The site addressed here, on an acylphosphatase from Methanosarcinales, poses a problem of mixed chemistry. Its helices and adjoining loops set aromatic and aliphatic side chains among charged and polar ones, so a binder must cover nonpolar surface while replacing the hydrogen bonds that polar groups lose when water is displaced.

The target sequence is: MDGRYYNVTVTGDVQDIGFRNFIESTANLYHVRGYVFNDPDGSVRMLCGGSVESVNELFHAIQTRAPPGISIGQFVKDEIITDIDLNIPSEFLKLGTDEIADIGRKLEGC

The starting binder is an antibody Fv with the sequence: VH: EVQLQQSGPELVQPGASVKISCKTSGYTSFTPLFHWVKQSHGKSLEWIGGILLSDGATSYKQSFKDKATLTVDKSSSTAYMELNSLTSEDSAVYYCATLLGLYWGQGTLVTVSA VL: DILLTQSPAILSVSPGERVSFSCRASQSVDINLHWFQQRINGSPRLLIEYISKSLSGIPSRFSGSGSGTDFTLTINSVESEDIADYYCQQLKNRLSTFGSGTKLEIK

The predicted pose of the binder on its target:
């Protein structure tokens, strides 16, 4: 499948269950695969995989249409260039604490 | 500014098919999710289905799966809905919408006359 | 399918009154509940997204609230230009439902 991978960090007043639910729902609407979770540093982090068009639509929606109570400071994306399948799920998932430890190891390997 | 321009009104006979177009234009090159909505005269909005421009993936309300076929032309940023085997119950205004309902087309009147 | 039930079908109020539109979902829609206005002969217009986020250019008299399965659109002081049909919509997992609608009339 033609696709790109992105590691995304969103700073600001962003750690809210509604924000991660919004990201999960919107990503699945656009067939973007990956994960979203709260990082202990106060940011929201994502690993995103999908077509350039779908990923760009997701990123635009996050920055312009987030639910009330979200104040985005910075939206930082880094493309992950790899020949290796990152073995991310076929859908986009909101992660809990246990799953975050696993994902942290995978993001560091990139 | 994003604009959705739908094809013009259709007057058709029962049993025929019709294909409605919805072309996006404006400031975005984003790959929108198109939604199609039916509204019979004096009635409520009824969601028909959606199609993702980037890969052509579709979703349909169950009652429209045998009635509507959604397609896209990525090169022209145009979505299409074909309605088949038309009956008088298909007479309605049909809307397209994108960017999660932020932009709507002007509607296309389809009239199925005996 | 998720059903959205709007009540009442018709609201008749005087100018300046506060009015509330009810939308009830057959199961939780999380934050994925949106409100549209449709004036006669017009296309639908997005008023409120994600329960309570007002779109740019929407008058401040419109507000949304609710959680889980029970949602409300409120017009704090109705004006004549608010005569329209109002619809709730859910959009989750690439499937969507509109409510049956509530018609607002001015007495």
């Amino acid at each position: 499948m033609d696709g790109r991978y992105y590691n995304v960090t969103v700073t600001g007043d962003v750690q809210d269950i509604g924000f991660r639910n919004f990201i999960e729902s919107t990503a699945n609407l656009y067939h973007v695969r990956g994960y979203v979770f709260n990082d202990p540093d106060g940011s929201v982090r994502m690993l995103c995989g999908g077509s350039v068009e779908s990923v760009n639509e997701l990123f635009h929606a996050i920055q312009t249409r987030a639910p009330p109570g979200i104040s985005i400071g910075q939206f930082v994306k880094d493309e992950i260039i790899t020949d290796i399948d990152l073995n991310i799920p076929s859908e986009f998932l909101k992660l809990g604490t246990d799953e975050i430890a696993d994902i942290g190891r995978k993001l560091e390997g990139c | 500014e994003v604009q959705l321009q739908q094809s013009g009104p259709e007057l058709v006979q029962p049993g025929a098919s019709v294909k409605i177009s919805c072309k996006t234009s404006g400031y975005t090159s984003f790959t929108p999710l198109f939604h199609w909505v039916k509204q019979s005269h004096g009635k409520s909005l009824e969601w028909i289905g959606g199609i993702l421009l980037s890969d052509g993936a579709t979703s349909y309300k169950q009652s429209f799966k045998d009635k509507a076929t959604l397609t896209v032309d990525k090169s022209s940023s145009t979505a299409y809905m074909e309605l088949n085997s038309l009956t008088s119950e298909d007479s309605a205004v049909y809307y397209c919408a994108t960017l999660l309902g932020l932009y709507w087309g002007q509607g296309t009147l389809v009239t199925v006359s005996a | 399918d998720i059903l959205l039930t709007q009540s009442p079908a018709i609201l008749s109020v005087s100018p300046g009154e506060r009015v509330s539109f009810s939308c009830r979902a057959s199961q939780s829609v999380d934050i994925n509940l949106h409100w549209f206005q449709q004036r006669i002969n017009g296309s639908p217009r997005l008023l409120i997204e994600y329960i309570s986020k007002s779109l740019s250019g929407i008058p401040s008299r419109f507000s949304g609230s609710g959680s889980g399965t029970d949602f409300t659109l409120t017009i704090n002081s109705v004006e004549s230009e608010d005569i329209a049909d109002y619809y709730c919509q859910q959009l989750k997992n690439r499937l969507s439902t509109f409510g049956s609608g509530t018609k607002l009339e001015i007495k």

HC and LC denote the binder's heavy and light chains, each numbered sequentially rather than by an antibody convention. All structures and effects on binding reported here come from computation, not experiment. Each mutant is made from, and compared with, the best design so far, called the baseline.

## LC Glu49→Ile

Framework residue LC Glu49 lies against target Arg65 and forms a salt bridge with it. With isoleucine here, the model finds binding less likely. No reliable pose emerges, but isoleucine cannot pair with a guanidinium group, so the lost charge is a plausible cause.

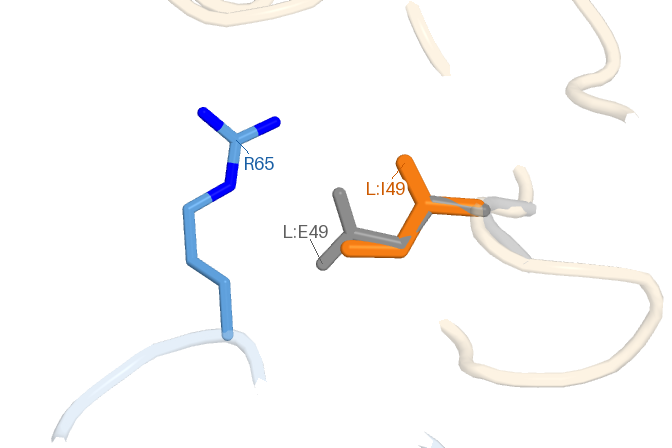
LC Glu49→Ile near target Arg65, with the mutant laid onto the baseline pose, the old side chain gray, the new one orange and the target blue. In every panel, a dashed line is a polar contact in that particular model; the text follows the consensus of the predictions, so the two can differ.

## HC Leu99→Val

In CDR-H3, HC Leu99 hydrogen bonds to target Arg65 through its backbone. Shortening it to valine leaves the predicted likelihood of binding about the same, and the baseline stands. The bond persists, as suits a main-chain interaction, and LC Lys53 gains contact with target Ala66.

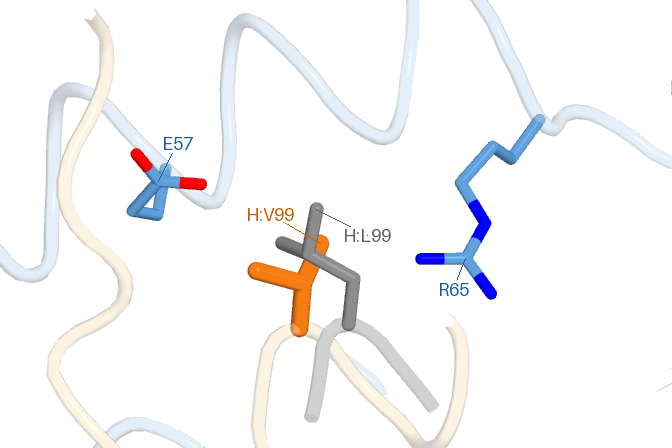
HC Leu99→Val with target Glu57 and Arg65.

## HC Phe30→Ile

The ring of HC Phe30, in CDR-H1, rests on target Asn56, Glu57 and His60. By the model, the isoleucine mutant is about as likely to bind as the baseline, and it is not retained. Isoleucine touches target Glu53 instead, while LC Arg94 loses its hydrogen bond to target His31. An aromatic ring appears dispensable here.

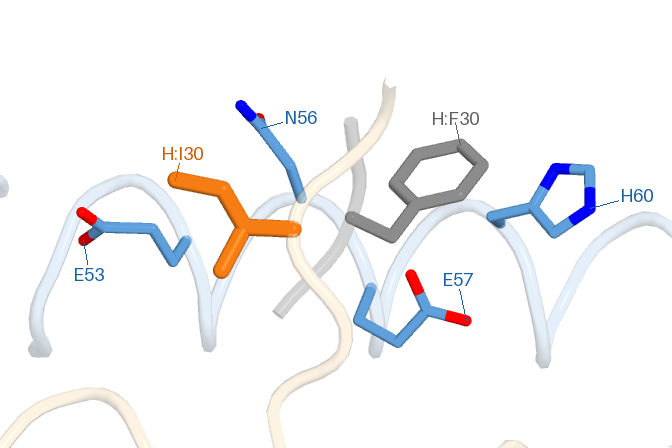
HC Phe30→Ile with target Glu53, Asn56, Glu57 and His60.

## HC Asp55→Ser

HC Asp55 of CDR-H2 hydrogen bonds to target His31. Serine makes no appreciable difference to the prediction, so aspartate stays. The shorter side chain has no stable partner, and LC Arg94 moves its hydrogen bond from target His31 to the backbone of target Asn28. The bonds to histidine may contribute little, or the new one may compensate.

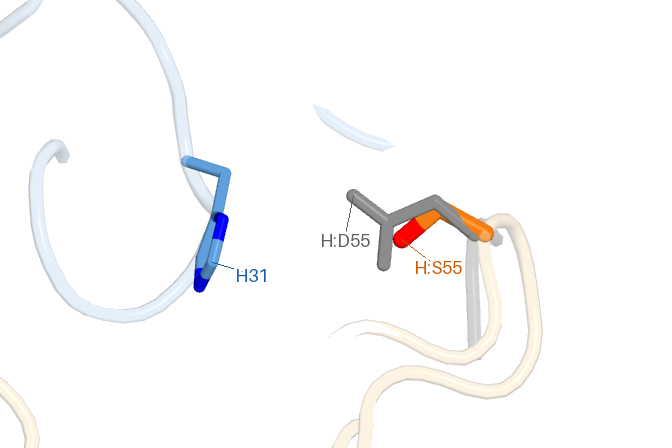
HC Asp55→Ser with target His31.

## HC Leu33→Val

HC Leu33, in CDR-H1, covers a hydrophobic patch formed by target Leu29 and Tyr30. The valine mutant is less likely to bind, by the model, and is set aside. Its pose is too uncertain to interpret. Valine is shorter and branches nearer the backbone, so it may fail to reach the patch.

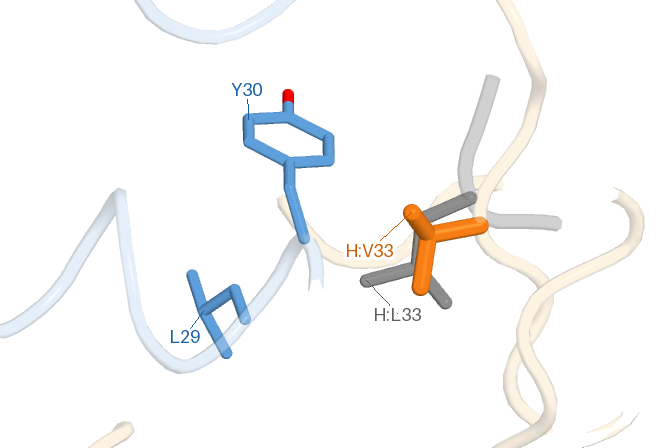
HC Leu33→Val with target Leu29 and Tyr30.

## LC Lys53→Glu

From CDR-L2, LC Lys53 hydrogen bonds to the backbone of target Thr64 and Ala66 and lies along target Arg65 and Pro68. Reversing its charge makes binding far less likely in the model, and lysine is kept. No dependable pose is found. A carboxylate cannot donate hydrogen bonds to backbone carbonyls and would probably be repelled by them.

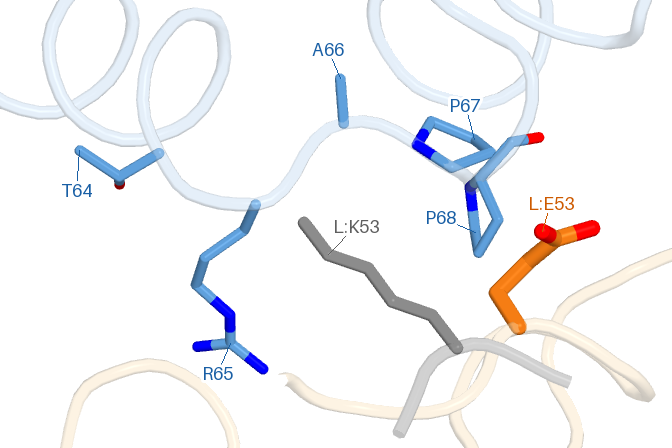
LC Lys53→Glu with target residues Thr64 through Pro68.

## HC Phe30→Tyr

This edit adds a hydroxyl to the ring that contacts target Asn56, Glu57 and His60. The computed prospects of binding hardly move, and the baseline is unchanged. Tyrosine keeps the contacts with Asn56 and Glu57 but not His60. Together with the isoleucine result, this suggests a position tolerant of different bulky side chains.

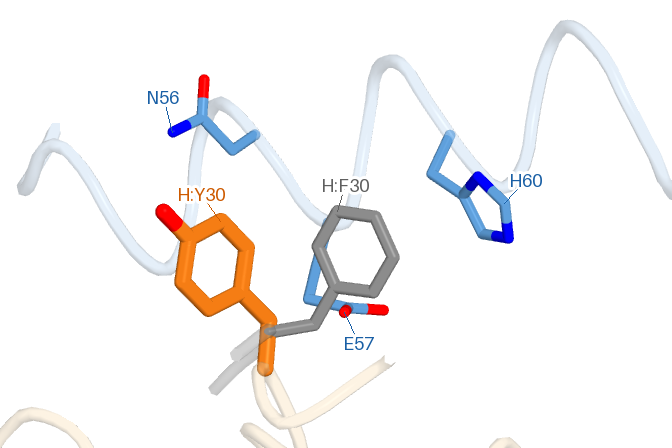
HC Phe30→Tyr with target Asn56, Glu57 and His60.

## LC Ser52→Ala

LC Ser52 of CDR-L2 only grazes target Pro68. The model rates the alanine mutant about equally likely to bind, and it is not carried forward. Alanine is just as peripheral, so the hydroxyl seems unimportant. HC Leu33 loses contact with target Leu29, without evident cost.

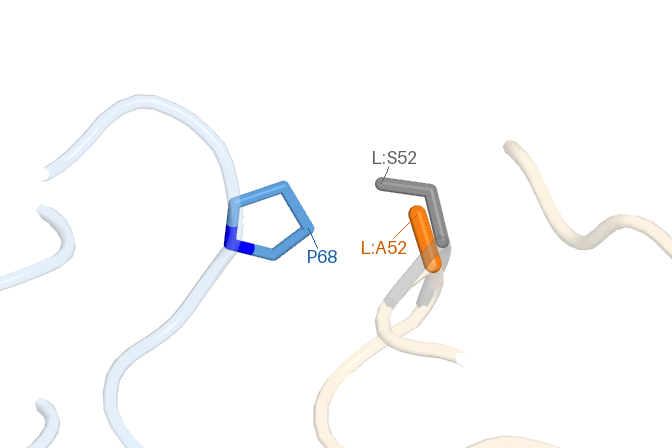
LC Ser52→Ala with target Pro68.

## HC Leu99→Gly

Here the side chain is removed from the residue whose backbone bonds to target Arg65. The mutant is far more likely to bind, by the model, and becomes the baseline. Glycine keeps that bond, while the backbone of HC Leu100 adds another and HC Leu102 settles against the same arginine. HC Ser29 also gains a hydrogen bond to target Glu57. Glycine probably offers room or backbone freedom that neither leucine nor valine allows, letting CDR-H3 close around Arg65.

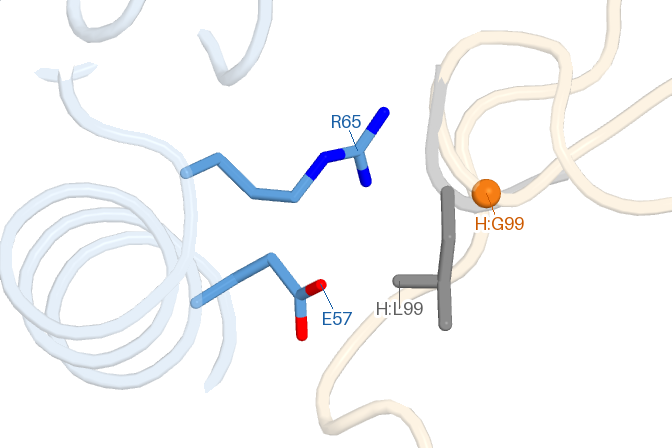
HC Leu99→Gly with target Glu57 and Arg65.

## HC Pro32→Asn

HC Pro32, in CDR-H1, makes no persistent contact with the target. Asparagine raises the predicted likelihood of binding and joins HC Gly99 in the baseline. It meets target Tyr30, hydrogen bonds to target Ser54, and bonds through its backbone to target Glu57. Nearby, HC Ser29 switches from target Glu57 to His60, HC Phe30 shifts from target Glu53 to Ala61, and HC Leu33 leaves target Leu29. The gain plausibly comes from a polar side chain and a backbone NH, both of which proline lacks.

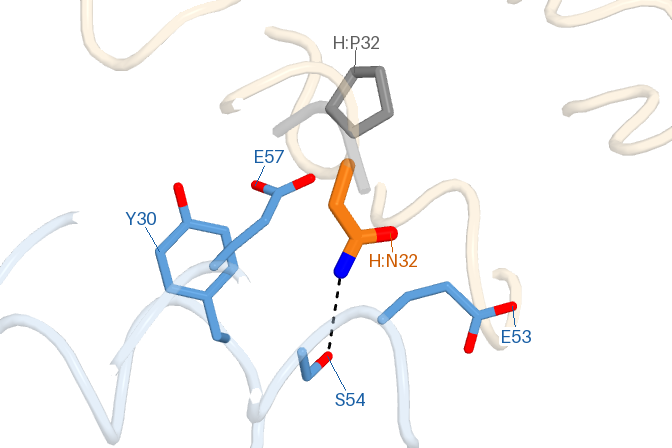
HC Pro32→Asn with target Tyr30, Glu53, Ser54 and Glu57.

## HC Leu100→Val

In this baseline, HC Leu100 of CDR-H3 sits against target Tyr30 and Arg65, with its backbone bonded to the arginine. Binding becomes far less likely with valine, according to the model, and the edit is dropped. Valine only brushes target Leu29 and Arg65. HC Gly99 loses its bond to target Arg65, HC Asn32 its contact with target Tyr30, and LC Asp30 its bond to target Asn21, although HC Leu33 gains contact with the hydrophobic patch. Leucine's reach and shape probably keep the loop seated.

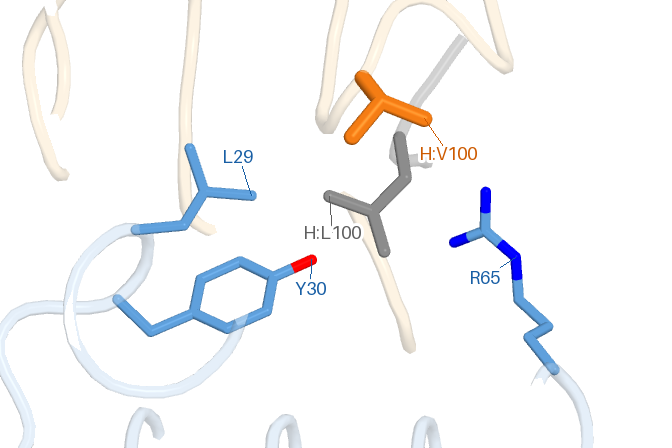
HC Leu100→Val with target Leu29, Tyr30 and Arg65.

## LC Lys53→Met

LC Lys53 still bonds to the backbone of target Thr64 and Ala66 and lies along target Arg65, Ala66 and Pro68. Methionine has a similar length but no charge. The model judges this mutant far less likely to bind, so lysine remains. Again the pose is unresolved. Methionine and glutamate both lack the ammonium group, suggesting that its charge and hydrogen bonds are what this loop of the target needs.

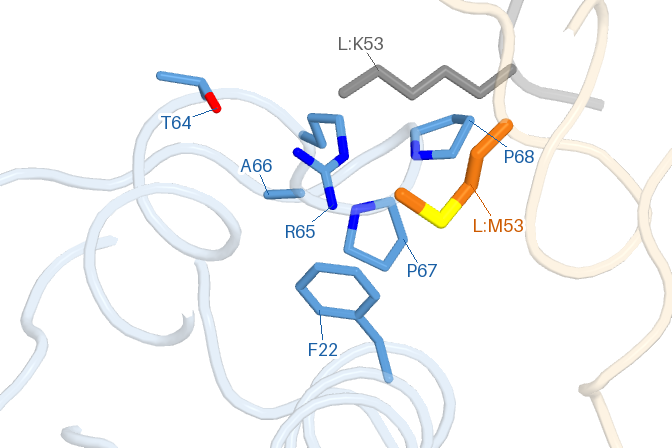
LC Lys53→Met with target Phe22 and Thr64 through Pro68.

## HC Asn32→Phe

HC Asn32 touches target Tyr30 and hydrogen bonds to target Ser54 and Glu57. Phenylalanine lowers the modelled likelihood of binding and is not adopted. The ring rests on target Glu57 without the former hydrogen bonds, and HC Ser54 loses contact with target Glu53. This spot seems to prefer a compact polar residue to either phenylalanine or proline.

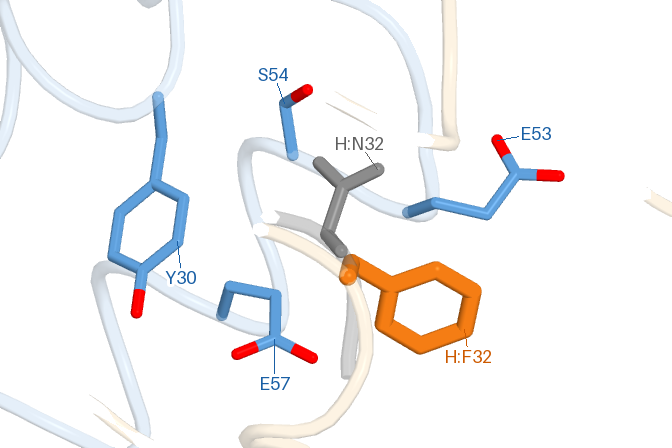
HC Asn32→Phe with target Tyr30, Glu53, Ser54 and Glu57.

## LC Asn32→Phe

On the light chain, Asn32 of CDR-L1 hydrogen bonds to target Ser25. The phenylalanine mutant is more likely to bind, by the model, and is taken as the baseline. Its ring spreads over target Asn21, Phe22 and Ser25. HC Leu33 regains target Leu29 and Tyr30, and HC Ser54 bonds to target Ser51, while HC Asn32 loses contact with target Tyr30 and LC Asp30 no longer packs against target Asn21. Covering this helix face, with its aromatic residue, apparently outweighs the hydrogen bond given up.

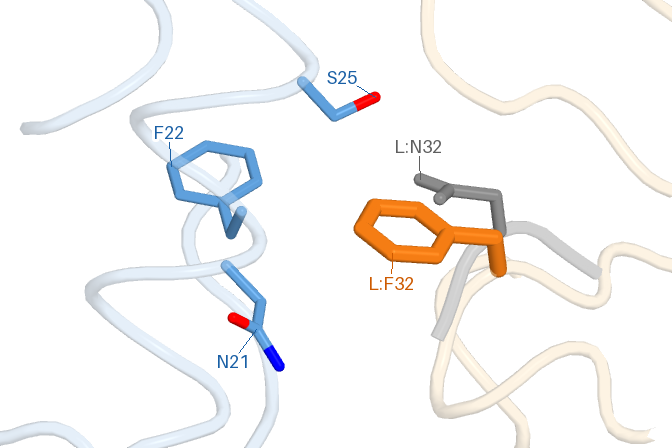
LC Asn32→Phe with target Asn21, Phe22 and Ser25.

## HC Ser29→Leu

HC Ser29 of CDR-H1 both touches and hydrogen bonds to target His60. With leucine, predicted binding is essentially unchanged, and serine is retained. Leucine keeps the contact without the bond, while the backbone of HC Phe30 gains a bond to target Glu57. These changes may offset each other.

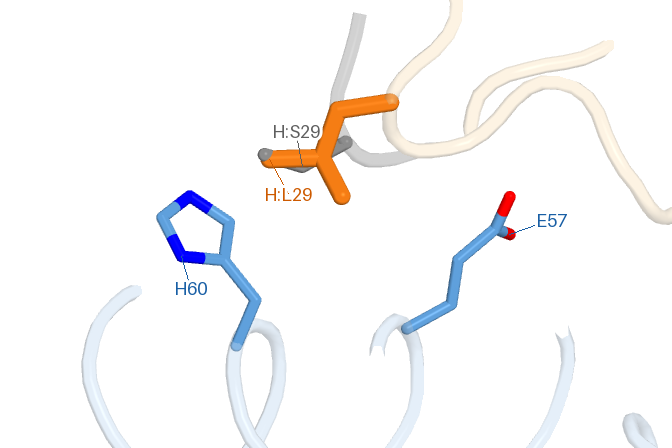
HC Ser29→Leu with target Glu57 and His60.

## What the predictions favor

The best design combines HC Leu99→Gly, HC Pro32→Asn and LC Asn32→Phe. By the model, it is far more likely to bind than the starting Fv, and its interface is predicted with confidence.

Its sequence is: VH: EVQLQQSGPELVQPGASVKISCKTSGYTSFTNLFHWVKQSHGKSLEWIGGILLSDGATSYKQSFKDKATLTVDKSSSTAYMELNSLTSEDSAVYYCATGLGLYWGQGTLVTVSA VL: DILLTQSPAILSVSPGERVSFSCRASQSVDIFLHWFQQRINGSPRLLIEYISKSLSGIPSRFSGSGSGTDFTLTINSVESEDIADYYCQQLKNRLSTFGSGTKLEIK

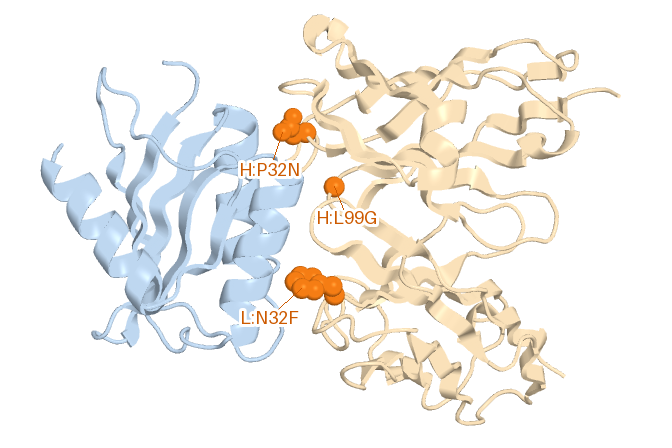
The final complex, with the target pale blue, the binder pale orange and the side chains that differ from the start as orange spheres.

The predictions favor an interface organized around target Arg65 and its loop. LC Glu49 supplies the countercharge, glycine at HC 99 appears to let the CDR-H3 backbone approach, and leucine at HC 100 bridges to target Tyr30. The neighboring backbone of target Thr64 and Ala66 calls for a positively charged donor, LC Lys53.

Elsewhere, the model prefers side chains matched to the local surface: leucine at HC 33 over target Leu29 and Tyr30, an aromatic ring at LC 32 beside target Phe22, and a small polar amide at HC 32 facing target Ser54 and Glu57. HC 29, 30 and 55 and LC 52 tolerate the substitutions tried. The predictions argue against removing the charges at LC 49 and 53, shortening HC 33 or 100 to valine, keeping a bulky side chain at HC 99, and placing proline or phenylalanine at HC 32.